# Mutational analysis of an antibody Fv against ferredoxin-thioredoxin reductase

The target is the catalytic chain of ferredoxin-thioredoxin reductase, an iron-sulfur enzyme that passes electrons from ferredoxin to thioredoxin.

Target sequence: MKKQNLVSFPENLEAMRKFSETYAKRTGTFFCIDSSVTAVVIEGLARHKDQYGAPLCPCRHYEDKKAEISATYWNCPCVPMRERRECHCMLFLTPDNEFASDLQEIDKTTLTEQIS

Starting Fv: VH: QVQLVESGGGVVRPGRSLRLSCAASGFTDTNLRDNWVRQAPGKGLEWVAYIRSVPNVKYYRDSVKGRFTISRDDSKNTLYLQMNSLRTEDTAVYYCARWNFYYSKSSGKLVRKAVWGLGTTVTVSS VL: DIVMTQSPLSLSVTPGEPASISCRSSQSLLFSMRFNLLDWYLQKPGHSPQLLIYLASNRASGVPDRFSGSGSGTEYTLKISRVEAEDVGVYYCMQSLQFPRTFGQGTKLEIK

Folding the sequences together gives this model.
């Protein structure tokens, strides 16, 4: 069926893309050399923001997402990232990290192609 | 086809200086992560220094900080290690190495590429 | 600094027989709950090192399938299912989780 082959993009996809670029530049961090990792994480943040109103980290299992969102600890940029520059999703990587690219910008076309 | 070739090793007295060079050829990547690794006679491998050009980041092992400087000249495709205040414990074969990850579309996985030079010998003795 | 400890430090193997080398780290090498940042290198006599295994378990290009890596966290193993004469040399594990990068002491493999 045609509908099942088309993925509906999250409403907040562009907002999360822009947030990610801004935050990487501000913190001196870089996106992953595998751009599909970056794309999956941004899609996850956007879907959480659409569904729950907050960009809860998409790379963790939660028993109760609403409780975690209220606690704020894992809302992107999460406390480990803000305090230790430690992003468990590999969205924001420090320059010394083996997987860090030299990129702080995310191409819109590449992003939409990789989540389709 | 890719190659790293070191030069500039030699025999020097303690307290003197040497500059090692590492000529790179056949590489097309622009996101370069380069290292110096040394091996004392009959001993194991010891990482010495690292450079990444973009962003410009350098790291050193503690025993060489303040004495050794890693640098690159991108116009010459050459990595350098300036070694000052040399000590007898710096005696080793010095390798340059280029260690990168890239994404392989064919395997769907991150792939490590690690290229090492042939080594250049530094001997520090009185 | 992350200390890398290999055992055994020396290994003598009859051709065709298996070999096993272990590597222990002083702290977990697991990054982002996904990747163990542990590489294995072989340095053949008179040569520079060559990559065998990366991310604990992935064979580098051109490495025969008789080489396999396993492990997670602080414990890692390199196995050779059937040792051949060309496998002679010194094997090193290396962590790339943090700086300084650190190697194990090396394991010398000989044929006997």
């Amino acid at each position: 069926m045609k509908k099942q082959n088309l993925v509906s993009f999250p409403e907040n996809l562009e907002a999360m893309r822009k947030f990610s670029e801004t935050y990487a530049k501000r913190t001196g961090t870089f996106f992953c050399i595998d751009s599909s990792v970056t794309a999956v994480v941004i899609e996850g943040l956007a879907r959480h923001k659409d569904q729950y109103g907050a960009p809860l980290c998409p790379c963790r299992h939660y028993e109760d997402k609403k409780a975690e969102i209220s606690a704020t600890y894992w809302n992107c940029p999460c406390v480990p990232m803000r305090e230790r520059r430690e992003c468990h999703c590999m969205l924001f990587l420090t320059p010394d990290n083996e997987f860090a690219s030299d990129l702080q910008e995310i191409d819109k076309t590449t992003l939409t192609e990789q989540i389709s | 086809q890719v190659q790293l070739v070191e030069s500039g090793g030699g025999v020097v007295r303690p307290g003197r200086s040497l500059r090692l060079s590492c000529a790179a050829s056949g590489f097309t990547d622009t996101n370069l992560r380069d290292n110096w690794v040394r091996q004392a006679p009959g001993k194991g491998l010891e990482w010495v220094a690292y450079i990444r050009s973009v962003p410009n980041v350098k790291y050193y092992r503690d025993s060489v900080k303040g004495r050794f400087t890693i640098s690159r000249d991108d116009s010459k495709n050459t990595l350098y290690l300036q070694m000052n205040s040399l000590r007898t414990e710096d005696t080793a074969v010095y390798y340059c190495a280029r260690w990168n990850f890239y994404y392989s579309k064919s395997s769907g996985k991150l792939v490590r590429k690690a290229v090492w030079g042939l080594g250049t010998t530094v001997t520090v003795s009185s | 600094d992350i200390v890398m400890t290999q055992s055994p430090l020396s290994l003598s193997v009859t051709p065709g027989e298996p070999a096993s080398i272990s590597c222990r780290s002083s702290q977990s090498l697991l990054f982002s709950m996904r990747f163990n940042l542990l590489d294995w290198y072989l340095q053949k006599p008179g040569h520079s090192p060559q990559l065998l295994i990366y991310l604990a378990s992935n064979r580098a290009s051109g490495v025969p399938d008789r080489f396999s890596g396993s492990g997670s966290g602080t414990e890692y193993t390199l196995k050779i299912s059937r040792v051949e004469a060309e496998d002679v040399g010194v094997y090193y594990c290396m962590q790339s989780l943090q700086f300084p990068r650190t190697f194990g002491q090396g394991t010398k493999l000989e044929i006997k």

The site is built from loops. It comprises target Pro95 to Asp102, a stretch that mixes acidic side chains with the aromatic Phe99, together with His88 to Met90, Leu93, Phe30, Ile33 and Asp34. Binder residues are labelled VH or VL and numbered sequentially along each chain. All structures and binding effects described here come from computational prediction, not from measurement.

## 1. VH p.Val54Ser

In the starting design, VH Val54 of CDR-H2 rests against target Asp102. Replacing it with serine leaves predicted affinity about the same, and the starting design remains the current lead. The serine only grazes the aspartate, which suggests that the original contact contributes little.

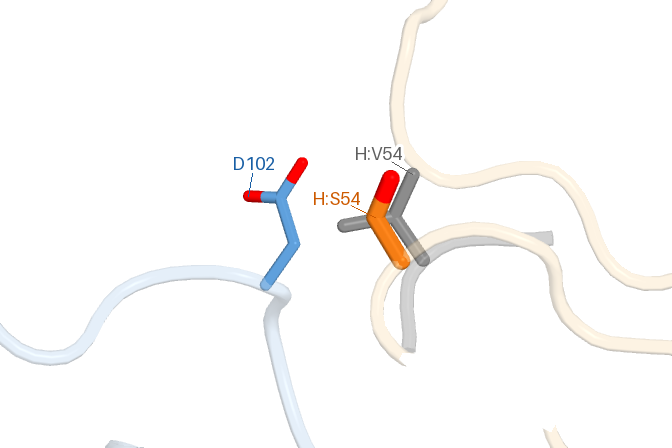
VH p.Val54Ser beside target Asp102, with the old side chain in gray, the new one in orange and the target in blue. In every panel, a dashed line is a polar contact in that particular model; the discussion ignores those that don't recur across predictions.

## 2. VH p.Arg52Met

VH Arg52, also in CDR-H2, hydrogen-bonds to the backbone of target Pro95, Ala100 and Ser101. Predicted affinity decreases with methionine. The new side chain lies against target Pro95 but cannot donate hydrogen bonds, and nonpolar contact apparently does not make up for their loss.

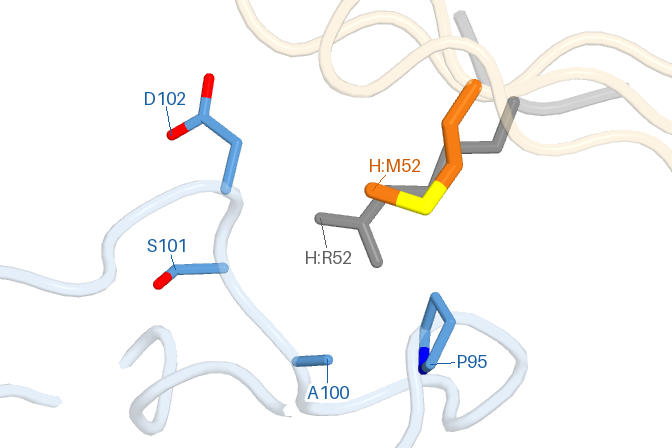
VH p.Arg52Met with target Pro95, Ala100, Ser101 and Asp102.

## 3. VL p.Phe99Tyr

This variant adds a hydroxyl to VL Phe99, a CDR-L3 residue in contact with target Asp96. The result is a decrease in predicted affinity. Tyrosine keeps that contact, but nearby VL Ser96 loses its hydrogen bond to target Glu98, so the cost may be indirect.

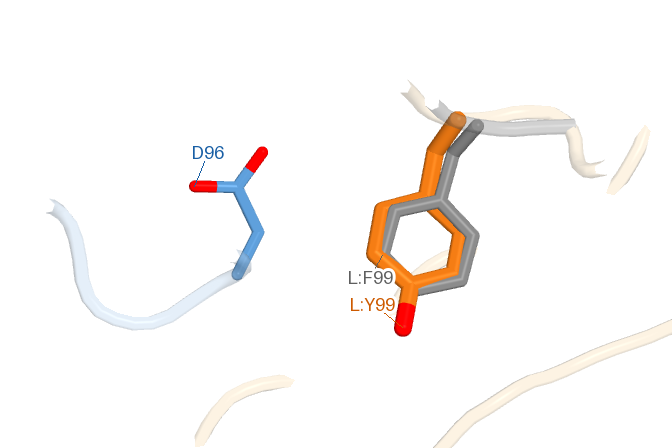
VL p.Phe99Tyr with target Asp96.

## 4. VH p.Asn31Asp

VH Asn31 in CDR-H1 makes only glancing contact with target Ile33, Ala100, Ser101 and Asp102. Aspartate increases predicted affinity, and the variant becomes the current lead. The new residue stays peripheral, but VH Arg33 gains a hydrogen bond to the backbone of target Glu98. The added negative charge may help to position that arginine.

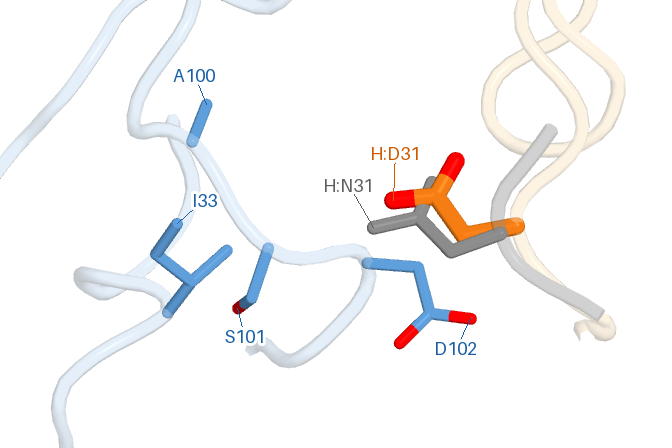
VH p.Asn31Asp with target Ile33, Ala100, Ser101 and Asp102.

## 5. VH p.Leu110Ile

VH Leu110 in CDR-H3 sits against target Ile33 and Phe99. Predicted affinity is essentially unchanged with isoleucine, and the mutation is not kept. The isomer preserves these contacts, while VL Leu37 now touches target Glu98. This hydrophobic patch seems to accept either branching pattern.

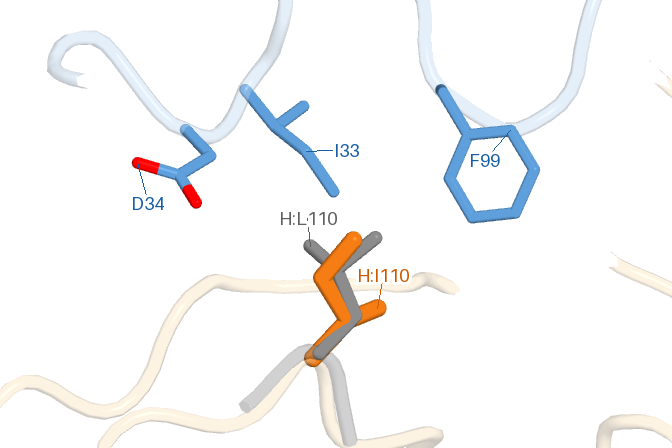
VH p.Leu110Ile with target Ile33, Asp34 and Phe99.

## 6. VH p.Arg52Met

Methionine again replaces VH Arg52, this time alongside VH Asp31. In the current lead, the arginine still bonds to the backbone of target Pro95, Ala100 and Ser101. Predicted affinity decreases sharply. The complex cannot be modelled reliably, so no new contacts can be assigned, although the result fits an anchoring role for the arginine.

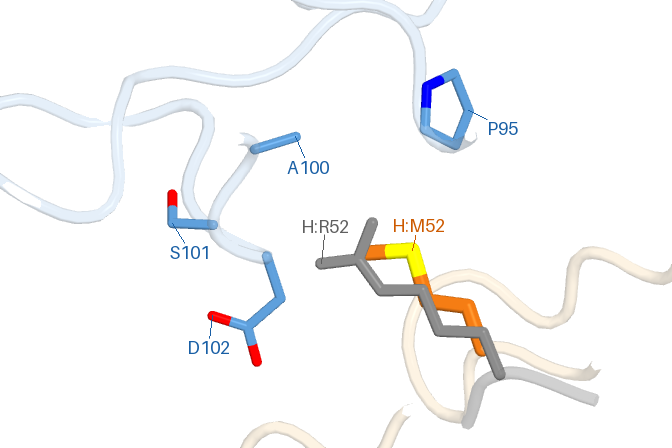
VH p.Arg52Met near target Pro95, Ala100, Ser101 and Asp102.

## 7. VL p.Ser32Val

VL Ser32 in CDR-L1 hydrogen-bonds to the backbone of target His88 and touches target Met90. With valine, predicted affinity decreases. The new side chain contacts both residues but forms no hydrogen bond. The missing hydroxyl or the added branched bulk could be responsible, and this variant alone cannot separate them.

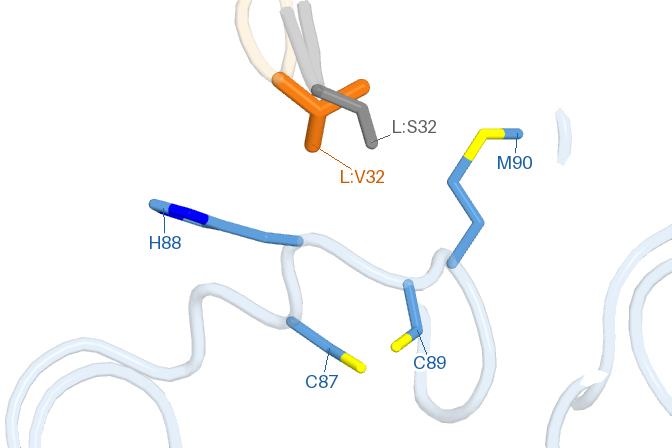
VL p.Ser32Val with target Cys87, His88, Cys89 and Met90.

## 8. VL p.Phe31Ser

The ring of VL Phe31 in CDR-L1 lies among target Met90, Leu93, Asn97 and Phe99. Serine causes a large decrease in predicted affinity. It makes no lasting contact, and VL Ser32 loses its bond to target His88, although VH Asp31 now meets target Asp102. The ring probably both fills this largely hydrophobic patch and steadies its own loop.

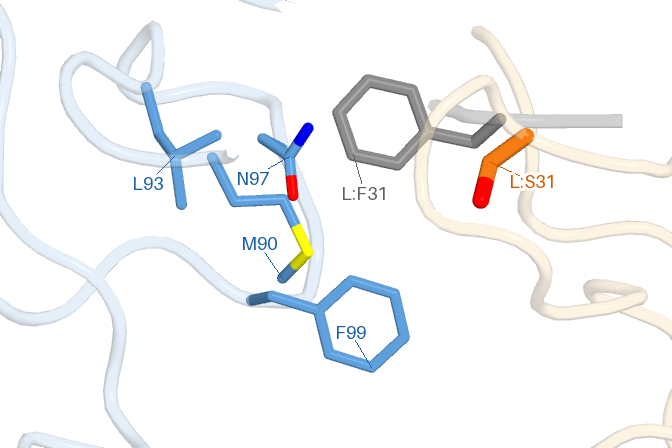
VL p.Phe31Ser with target Met90, Leu93, Asn97 and Phe99.

## 9. VL p.Leu37Phe

VL Leu37, further along CDR-L1, contacts target Phe99. Predicted affinity increases with phenylalanine, which joins VH Asp31 in the current lead. The larger side chain reaches target Glu98 as well as Phe99, and likely fills the space beside this loop more completely.

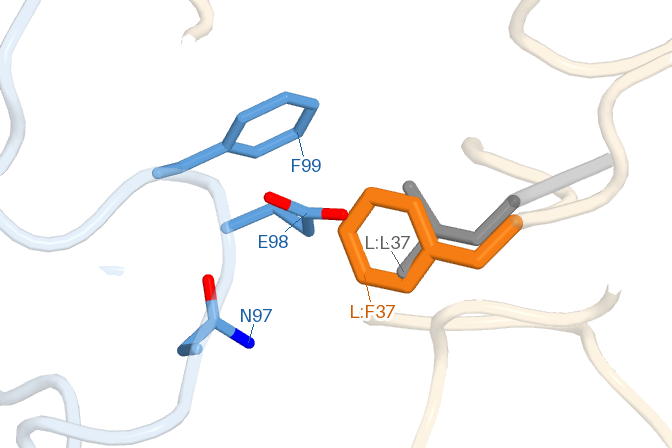
VL p.Leu37Phe with target Asn97, Glu98 and Phe99.

## 10. VH p.Ser53Asn

VH Ser53 in CDR-H2 has no persistent contact with the target. Asparagine makes no appreciable difference to predicted affinity and is not carried forward. It does not engage the target either, which is the likely reason for the neutral result.

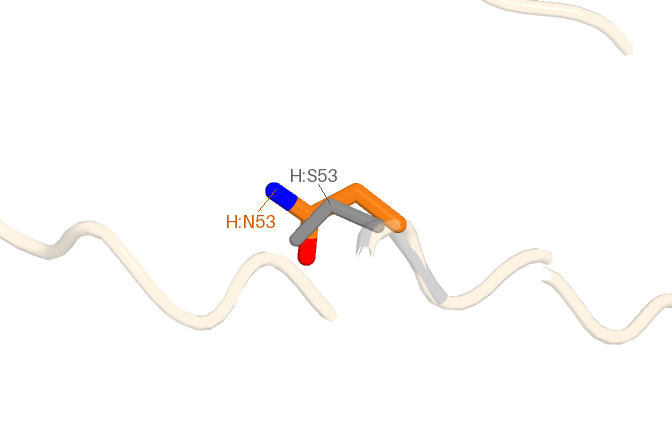
VH p.Ser53Asn, with no target residue near enough to be shown.

## 11. VH p.Leu110Arg

This mutation places a positive charge where VH Leu110 meets target Ile33 and Phe99. Predicted affinity decreases. Arginine keeps the contact with target Phe99 and forms a salt bridge with target Asp34, while VH Arg33 gains one with target Glu98. However, the contact with target Ile33 disappears. The new ion pairs may not repay the lost hydrophobic packing and the cost of stripping water from a charged group.

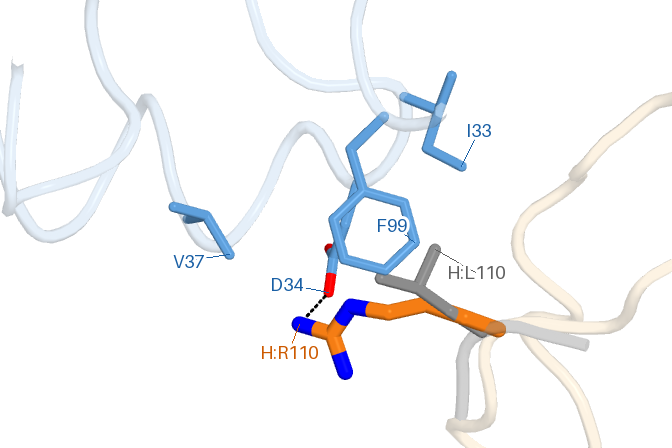
VH p.Leu110Arg with target Ile33, Asp34, Val37 and Phe99.

## 12. VL p.Leu55Val

VL Leu55 in CDR-L2 also leans on target Phe99. Shortening it to valine decreases predicted affinity. Valine holds no stable contact with the target, presumably because it is too short to reach the ring.

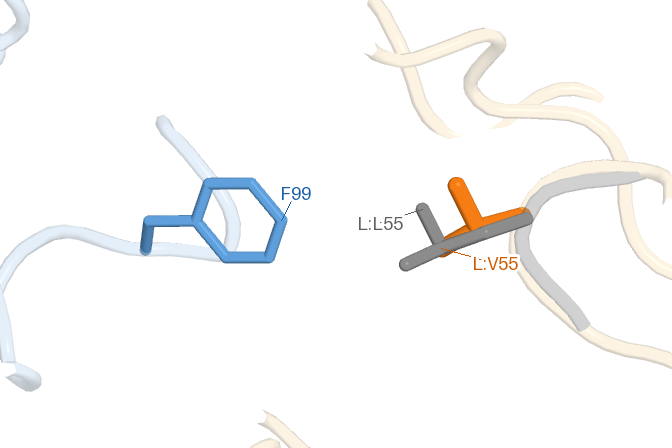
VL p.Leu55Val with target Phe99.

## 13. VH p.Val57Leu

VH Val57 in CDR-H2 touches target Pro95 in the starting design but has no consistent contact in the current lead. Leucine brings an increase in predicted affinity and is retained with VH Asp31 and VL Phe37. It settles against target Pro95 and Asp96, so its extra length probably closes a gap.

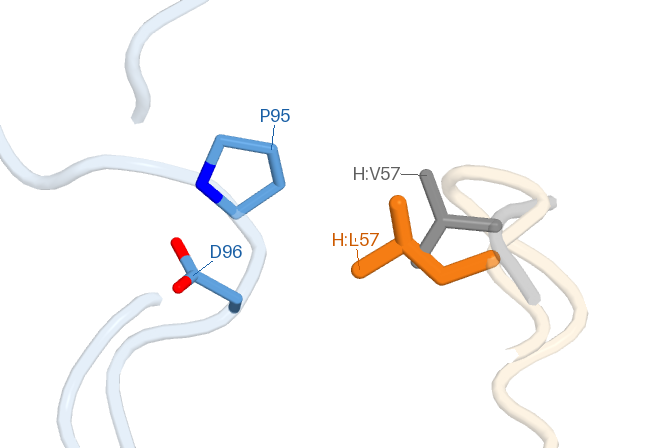
VH p.Val57Leu with target Pro95 and Asp96.

## 14. VH p.Arg33His

VH Arg33 in CDR-H1 hydrogen-bonds to the backbone of target Asn97, Glu98 and Ala100. Predicted affinity decreases when histidine takes its place. Histidine fails to hold the target, VL Arg101 loses its salt bridge to target Glu98, and VH Asp31 sits close to the like-charged target Asp102. The shorter, mostly neutral side chain appears to lack the reach and charge that suit this acidic loop.

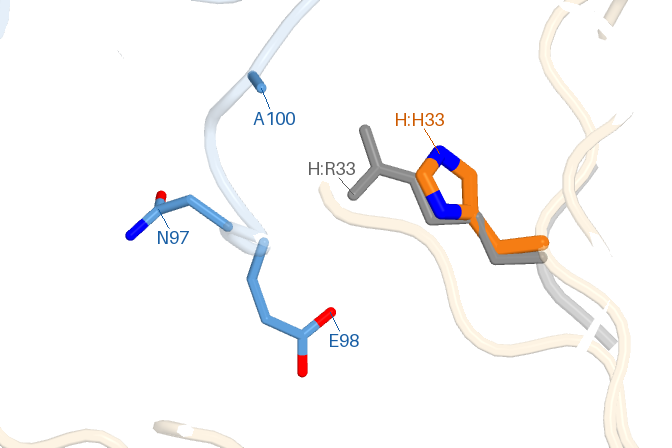
VH p.Arg33His with target Asn97, Glu98 and Ala100.

## 15. VH p.Phe101His

VH Phe101 in CDR-H3 lies against target Glu98 and Phe99. With histidine here, predicted affinity decreases steeply. The new ring touches the same residues, but VL Phe31 loses contact with target Phe99, and VL Ser96 loses its hydrogen bond to target Glu98. VH Arg33 gains packing against that glutamate, while VH Asp31 nears the like-charged target Asp102. A smaller, more polar ring plausibly unsettles the fit across both binder chains.

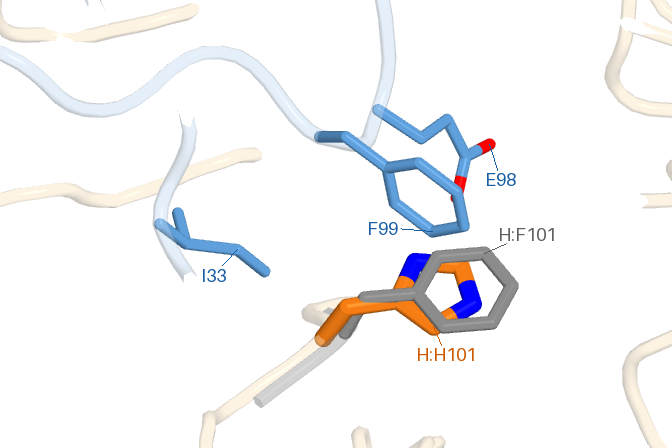
VH p.Phe101His with target Ile33, Glu98 and Phe99.

## 16. VL p.Ser32Ala

This variant removes the hydroxyl of VL Ser32, the residue that bonds to the backbone of target His88 and touches target Met90. Predicted affinity holds about level, and the current lead keeps serine. Alanine contacts both residues without the hydrogen bond. That bond therefore seems dispensable, and the decrease with valine more likely reflects bulk or branching.

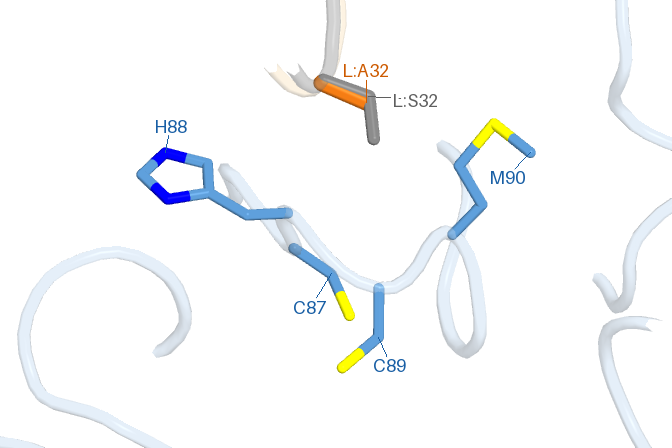
VL p.Ser32Ala with target Cys87, His88, Cys89 and Met90.

## Final design and target preferences

The best design is variant 13, carrying VH p.Asn31Asp/p.Val57Leu and VL p.Leu37Phe. Its predicted affinity is greatly increased over the start, and its interface is modelled with confidence.

Final Fv: VH: QVQLVESGGGVVRPGRSLRLSCAASGFTDTDLRDNWVRQAPGKGLEWVAYIRSVPNLKYYRDSVKGRFTISRDDSKNTLYLQMNSLRTEDTAVYYCARWNFYYSKSSGKLVRKAVWGLGTTVTVSS VL: DIVMTQSPLSLSVTPGEPASISCRSSQSLLFSMRFNFLDWYLQKPGHSPQLLIYLASNRASGVPDRFSGSGSGTEYTLKISRVEAEDVGVYYCMQSLQFPRTFGQGTKLEIK

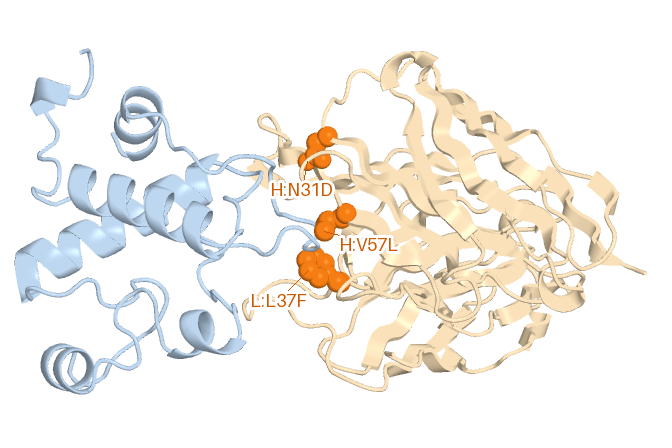
The final complex, with the target in pale blue, the binder in pale orange and the side chains from VH p.Asn31Asp/p.Val57Leu and VL p.Leu37Phe as orange spheres.

The predictions favor a binder that surrounds target Phe99 with large nonpolar side chains. Phenylalanine is preferred at VL 31, VL 37 and VH 101, leucine at VL 55, and leucine or isoleucine at VH 110. Leucine at VH 57 extends the packing to target Pro95 and Asp96.

They also favor long, positively charged hydrogen-bond donors along the same target loop. VH Arg33 and VH Arg52 grip its backbone, and VH Asp31 may assist indirectly. Target Glu98 forms salt bridges with VH Arg112 and VL Arg101 and a hydrogen bond with VL Ser96. These partners are not varied, so their importance is inferred from contacts alone, as is that of VH Pro55, VH Tyr59, VH Tyr103 and VL Phe35.

VL 32 is best kept small, as serine or alanine, while VH 53 and VH 54 tolerate the polar replacements tried. The predictions disfavor replacing the backbone-binding arginines, adding a hydroxyl to VL Phe99, and putting shorter or more polar side chains around target Phe99, even in exchange for a salt bridge.